An arginine stood on a helix of the target, a core-binding (CB) domain-containing protein from Parabacteroides, flanked by a lysine and another arginine in a strongly basic patch. A helical minibinder of 74 residues lay across this patch and the surface beside it. Every structure and every change in binding described here was computed, not measured.

Target sequence: MRNKDFCILMLEQEKQKRSNGDESTADLYRATRNHFATFVRERGKSGLLGDVTQDVVQEFIRYLKGKKLRVNSVNSYISNLRAMYNRACRGWKGRPEERPFEGMQLQR

Starting binder: MSEEELKAFLEELGELTEKYGEYMKNGGELSENFTEAEQERYDEMSDEFLEYYKKNDLDNNPAVQAAFDALMAA

The two are predicted to dock like this:
């Protein structure tokens, strides 16, 4: 697997869930992808999987907290982003050693 | 889901999350301690958990909060 645009990889995971009938999960994936895509566009971030650093994740958390979202929604989007990131990196020999979600806690 | 169903769910998810964390520490190689079937189950359960978490305001449920923290740490 190559270093690809993360939002494209998230869309692939969303489509797989929707094709399996997991509509609620697919909707959560879509919402997470939409928030992250908007964030990278508005903040001028690289969208590549290998460029998702701890700093980028912390900036994304702050971005979400600046919206009128329930705390559980913020936490769910972040955790879902982490899950999709790990799946996208699975088996990728060139993945960075940095773990961008390590040490993250529930947002309040 | 019922309180009993949630408790059983969180126990199973916790076991898989711990195995996933060890799997990641070992360079992501499948083993007798974390099989392809367990990886698939982990993916399914983590999805179900995050849907449940988003739908419910259980901020004061220590078991749910602990499960979320464990999921993020792995």
């Amino acid at each position: 697997m190559r270093n690809k645009d993360f939002c494209i990889l998230m869309l692939e995971q969303e489509k797989q869930k929707r094709s399996n009938g997991d509509e609620s999960t697919a909707d959560l994936y879509r919402a997470t992808r939409n928030h992250f895509a908007t964030f990278v566009r508005e903040r001028g971030k690289s969208g590549l999987l290998g460029d998702v650093t701890q700093d980028v994740v912390q900036e994304f958390i702050r971005y979400l907290k600046g919206k009128k979202l329930r705390v559980n929604s913020v936490n769910s989007y972040i955790s879902n982003l982490r899950a999709m990131y790990n799946r996208a990196c699975r088996g990728w020999k060139g993945r960075p050693e940095e773990r961008p979600f390590e040490g993250m806690q529930l947002q309040r | 889901m019922s309180e009993e169903e949630l408790k059983a769910f969180l126990e199973e998810l916790g076991e898989l999350t711990e195995k996933y964390g060890e799997y990641m520490k070992n360079g992501g190689e499948l083993s007798e301690n974390f099989t392809e079937a367990e990886q698939e189950r982990y993916d399914e359960m983590s999805d179900e958990f995050l849907e449940y978490y988003k739908k419910n305001d259980l901020d004061n449920n220590p078991a749910v909060q602990a499960a979320f923290d464990a999921l993020m740490a792995a």

Each variant was built on the best design so far, the incumbent, and compared with it. The first was D47W/L71S. Binder Asp47 formed salt bridges with that central arginine, Arg87, and with target Lys17, while resting against Thr25 and hydrogen-bonding to Tyr29. The backbone of binder Leu71 bonded to target Arg82. The predicted effect was to reduce binding. The variant could not be placed reliably, plausibly because a bulky indole had displaced a well-paired charge, though neither swap was tested alone.

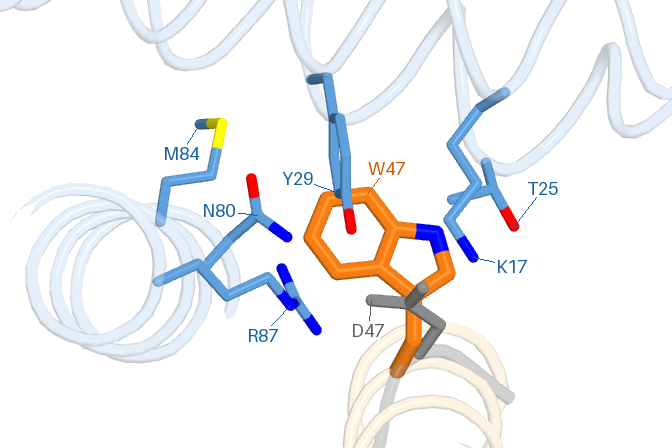
D47W laid onto the earlier pose, with the old side chain gray, the new one orange and target residues, including Lys17, Tyr29 and Arg87, blue. These views use one predicted model apiece and draw its polar contacts as dashes; the text follows the consensus of the predictions, so the two can differ.

In Q39L/N60V, binder Gln39 had packed against target Arg90 and hydrogen-bonded to it, while Asn60, in a binder loop, had no lasting partner. Computed binding improved greatly, and this became the incumbent. Leu39 kept the packing, Val60 stayed clear of the target, and new hydrogen bonds appeared to target Ser24, Asn72 and Ser76. Leucine may suit the aliphatic stem of arginine, but this pair alone could not assign the credit.

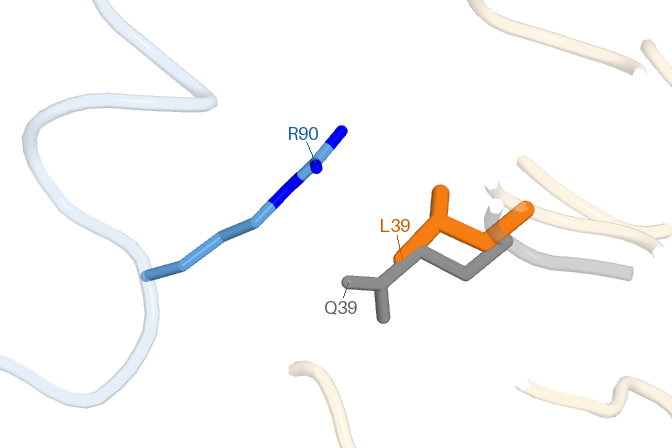
Q39L beside target Arg90.

K54R changed a lysine on the binder's second helix that lay against target Ser73, Ser76 and Tyr77. It was expected to leave the binder far less able to bind. Arginine kept those neighbours and also reached target Leu28, so the contacts did not explain the loss.

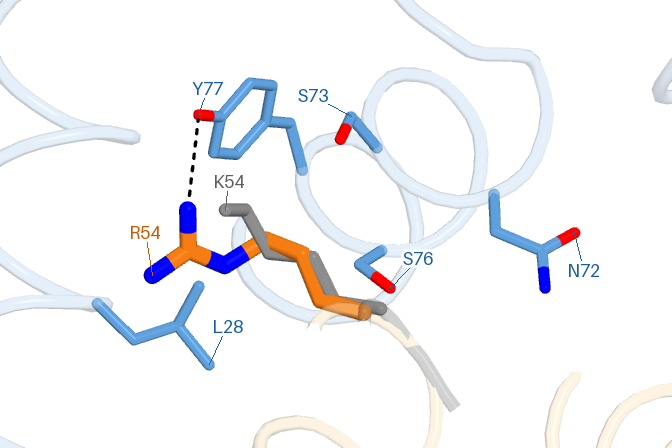
K54R among target Leu28, Ser73, Ser76 and Tyr77.

D47Y replaced only the aspartate between target Lys17 and Arg87. What this did to predicted binding was reduce it sharply. No dependable pose emerged, probably because a large neutral ring could not stand in for a compact carboxylate between positive charges.

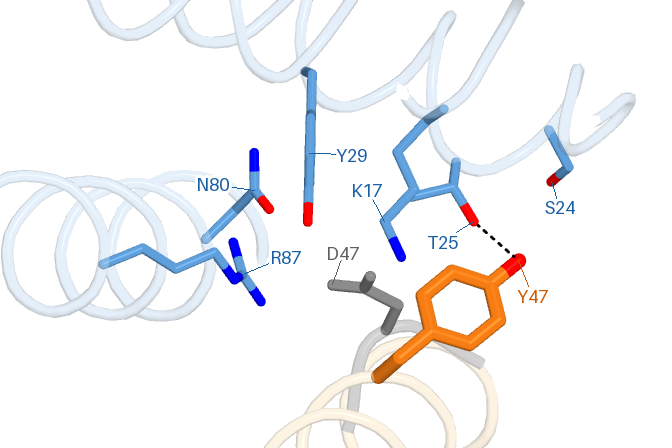
D47Y with target Lys17, Thr25, Tyr29 and Arg87.

E44N altered a second-helix glutamate that had no consistent contact with the target. When binding was modelled, the swap helped, and it was carried forward. Asn44 hydrogen-bonded to target Lys17, suggesting that a short, well-placed amide was worth more than an unpaired negative charge.

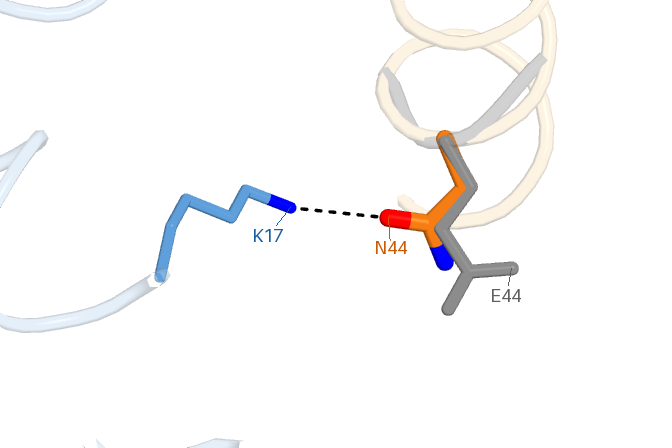
E44N beside target Lys17.

L39Q put glutamine back where leucine leaned on target Arg90. The binder was predicted to be much less able to bind. The hydrogen bond to Arg90 returned to no avail. With binder Val60 still present, this isolated the value of Leu39, which may lie in its nonpolar packing or its preference for helices.

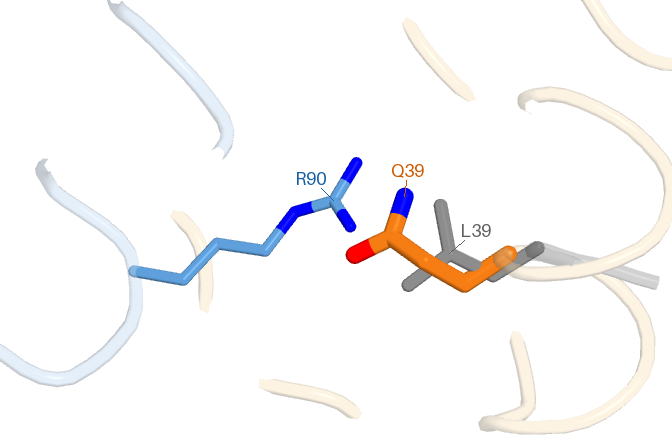
L39Q beside target Arg90.

D57K/L71M changed the loop aspartate lying against target Arg70 and the leucine whose backbone bonded to target Arg82. The computed effect was a large drop in binding. Met71 added packing on Arg82, but Lys57 found no partner, and hydrogen bonds to target Ser24, Asn72 and Ser76 disappeared. Repulsion between Lys57 and Arg70 was a plausible cause, although the swaps were not separated.

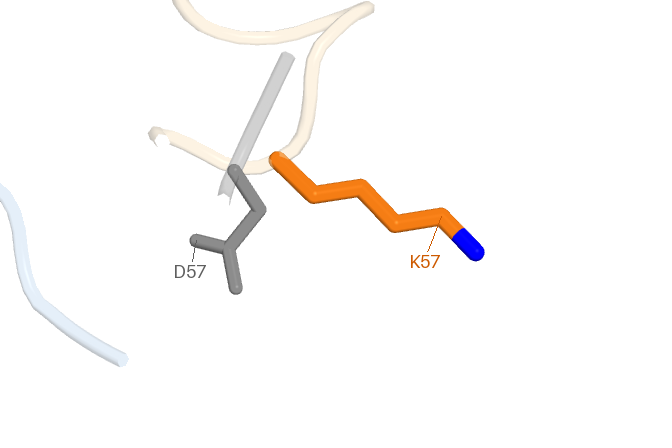
D57K with the old binder laid onto the new pose and no target residue near enough to draw.

L39V/F68L altered the leucine on target Arg90 and a third-helix phenylalanine that covered target Asn75, Ser79 and Leu106. In the calculations, the pair hurt binding. Val39 only grazed Arg90, and Leu68 no longer reached Ser79. Either smaller side chain could have given up useful packing.

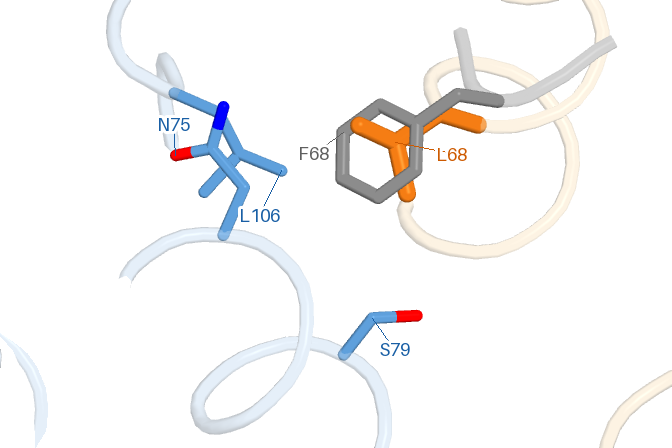
F68L with target Asn75, Ser79 and Leu106.

D69E lengthened a third-helix aspartate that formed a salt bridge with target Arg108. This was expected to leave the binder less able to bind. Glu69 lay against target Leu106 instead, and binder Gln65 also lost touch with Arg108. Apparently the same charge was of little use at a different reach.

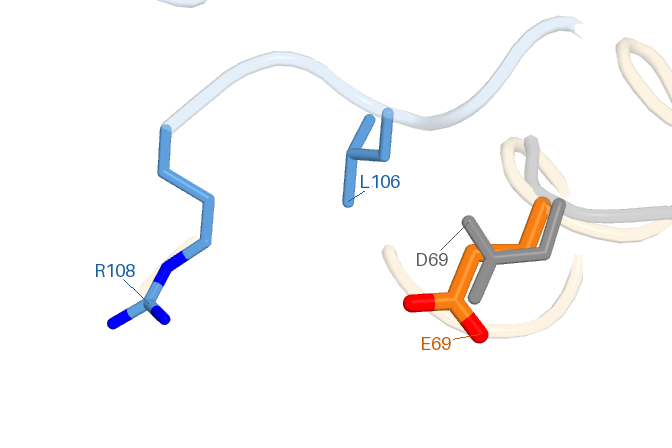
D69E with target Leu106 and Arg108.

Y23S/K54R changed a first-helix tyrosine that just brushed target Arg90, along with the lysine on target Ser73, Ser76 and Tyr77. Together they cut predicted binding severely. Ser23 made no stable contact, Arg54 added a backbone hydrogen bond to Ser76, and binder Glu51 let go of target Thr25. Since K54R had fared badly alone, it may have sufficed here.

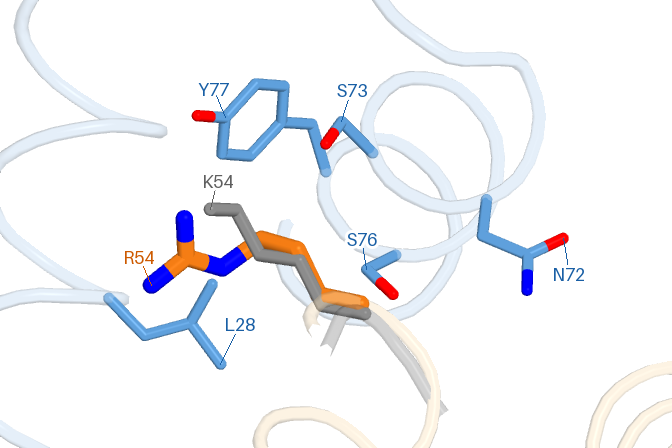
K54R with target Asn72, Ser73, Ser76 and Tyr77.

F68L by itself replaced the ring over target Asn75, Ser79 and Leu106. It neither helped nor hurt modelled binding, and the incumbent kept Phe68. Leucine held on to Asn75 and Leu106, so the ring seemed dispensable. That pointed to Val39 as the likelier liability in L39V/F68L.

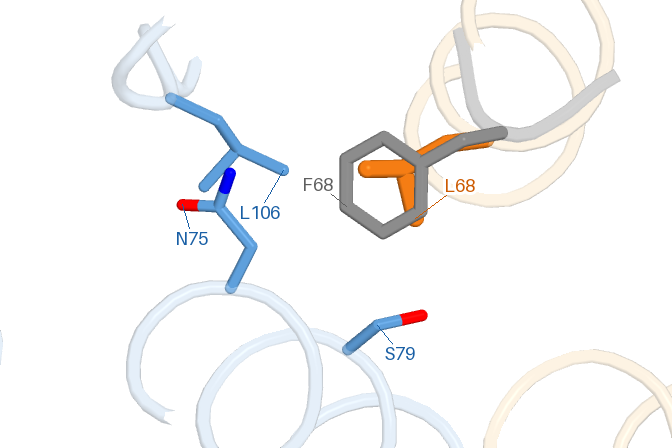
F68L beside target Asn75, Ser79 and Leu106.

M72A trimmed a methionine near the binder's C-terminus that nestled among target Ser79, Arg82 and Met104. The variant was predicted to be far less able to bind. Its position on the target became uncertain, consistent with the long side chain anchoring the third helix.

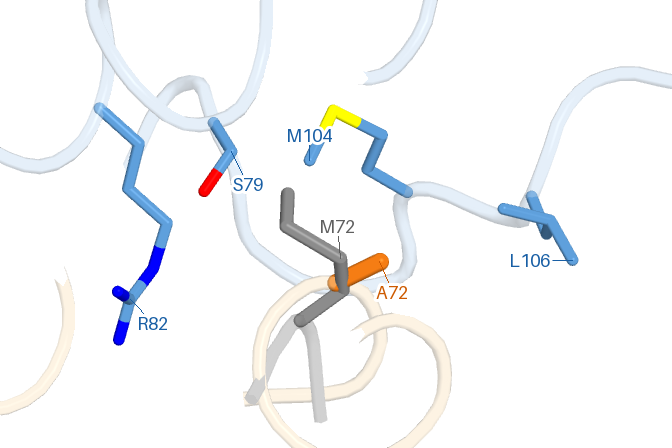
M72A with target Ser79, Arg82, Met104 and Leu106.

M72S put a small polar residue in the same spot among Ser79, Arg82 and Met104. The computed effect was to reduce binding. Ser72 only skimmed those residues and target Leu106, again suggesting lost nonpolar bulk. Why serine cost less than alanine was unclear.

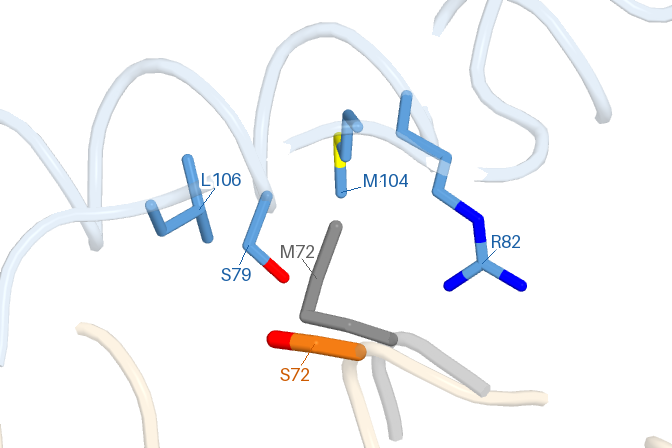
M72S with target Ser79, Arg82, Met104 and Leu106.

D47E added a methylene to the acid bridging target Lys17 and Arg87. When binding was modelled, the swap hurt it badly. Even with the charge preserved, no trustworthy pose was found, so this site probably demanded the short reach of aspartate too.

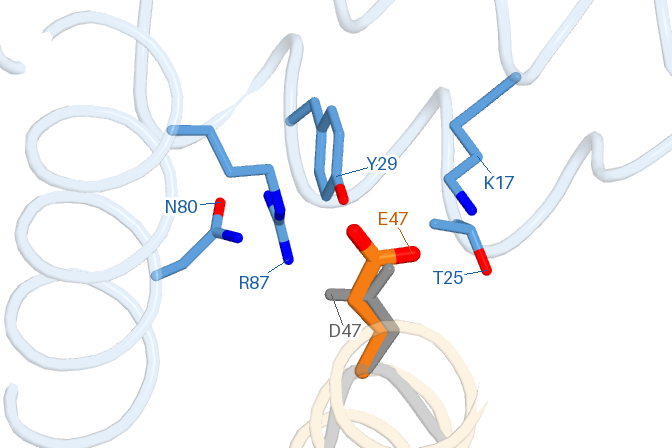
D47E laid onto the earlier pose, with target Lys17, Tyr29 and Arg87.

E51V replaced a second-helix glutamate that lay against target Ser24 and Thr25 and hydrogen-bonded to both. It was expected to leave the binder better able to bind, and it became the incumbent. Val51 gave up those bonds and packed against Ser24 and target Leu28, while the backbone of binder Met72 bonded to target Arg82. Covering a leucine may have paid better than polar bonds that required stripping water from a charge.

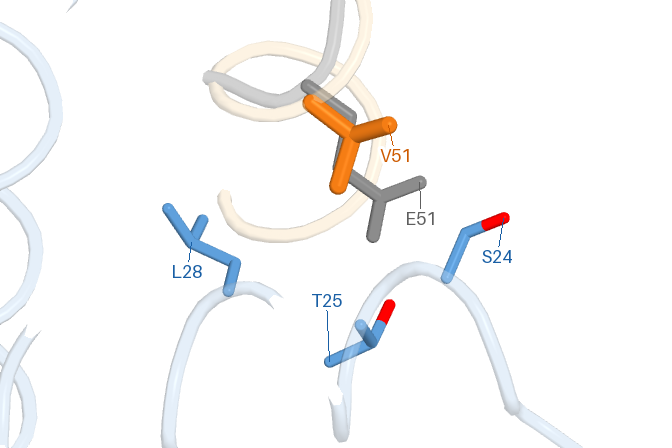
E51V with target Ser24, Thr25 and Leu28.

Y53L/D69K changed a second-helix tyrosine hydrogen-bonded to target Asn72 and Asn75, and the aspartate paired with target Arg108. What the pair did to predicted binding was reduce it steeply. Leu53 made only glancing contact with the asparagines and target Ser76, and Lys69 had no steady partner. Lost hydrogen bonds and the reversed charge could both have contributed.

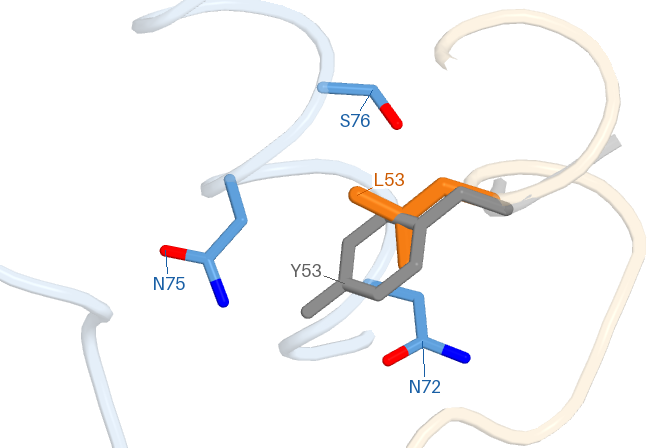
Y53L with target Asn72, Asn75 and Ser76.

D47Y was tried again in this newer incumbent, where the aspartate still joined target Lys17, Tyr29 and Arg87. It hurt computed binding greatly. Once more the binder could not be placed with confidence, suggesting that the gains at positions 44 and 51 had not made Asp47 expendable.

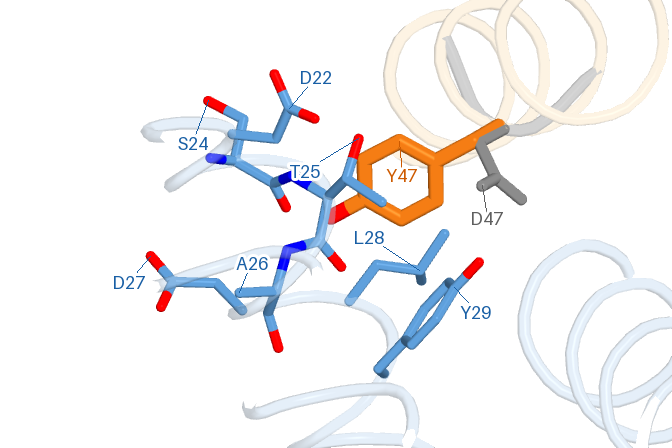
D47Y laid onto the earlier pose, with target Ser24, Thr25, Leu28 and Tyr29.

L39D/D43Y replaced the leucine on target Arg90 and a second-helix aspartate that formed salt bridges with both Arg87 and Arg90. The binder was predicted to be less able to bind. Asp39 made its own bridge to Arg90, while Tyr43 rested on target Ala83 and Arg87. The relocated charge apparently did not repay what was lost, though the blame could not be divided.

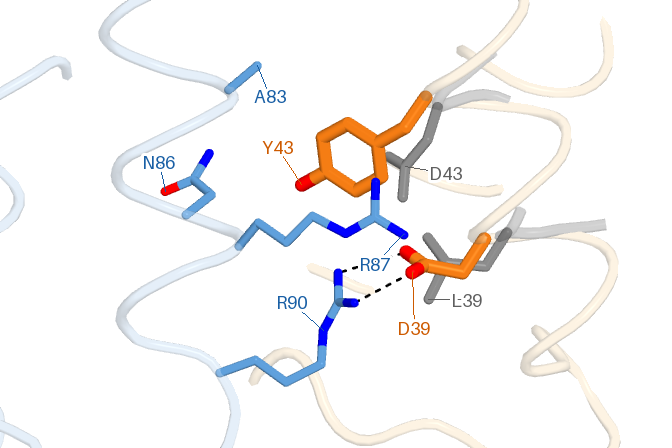
D43Y and L39D with target Ala83, Asn86, Arg87 and Arg90.

Y53T/L71T changed the tyrosine bonded to target Asn72 and Asn75, and the leucine whose backbone met target Arg82. The modelled effect was a large reduction in binding. Thr53 bonded to target Ser76 instead, and Thr71 kept its backbone bond, but binder Met72 lost its own bond to Arg82 and its contact with target Leu106. Losing the tyrosine's reach may have mattered, as may placing β-branched threonines in helices.

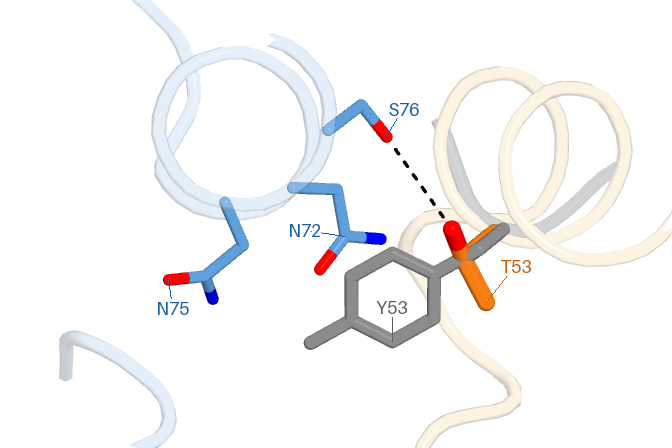
Y53T with target Asn72, Asn75 and Ser76.

The best design overall was Q39L/E44N/E51V/N60V, which was predicted to bind far better than the start and had a confidently modelled interface.

Final binder: MSEEELKAFLEELGELTEKYGEYMKNGGELSENFTEAELERYDNMSDEFLVYYKKNDLDVNPAVQAAFDALMAA

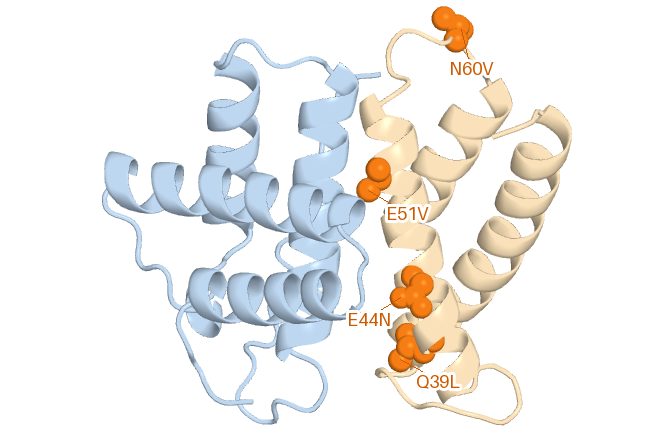
The final complex, with the target pale blue, the binder pale orange and the side chains that differ from the start as orange spheres.

The predictions favored a binder whose second helix presented short acids to the basic patch. Chief among them was Asp47, between target Lys17 and Arg87, supported by binder Asp43 and by the amide of Asn44. Nonpolar side chains were preferred on either side, with Leu39 against target Arg90 and Val51 against target Leu28. Further along, the models favored Lys54 over arginine, and the long side chain of Met72 against target Arg82 and Met104. Binder Asp69 suited target Arg108, while position 68 accepted phenylalanine or leucine. Binder Tyr53, at target Asn72 and Asn75, and Asp57, at target Arg70, also looked worth keeping, although they, like Asp43, were changed only alongside other residues. The swaps to avoid, by these predictions, were a ring at binder position 47, a longer acid at 47 or 69, a small residue at 72, glutamine and probably valine at 39, and probably any lysine facing the target's arginines.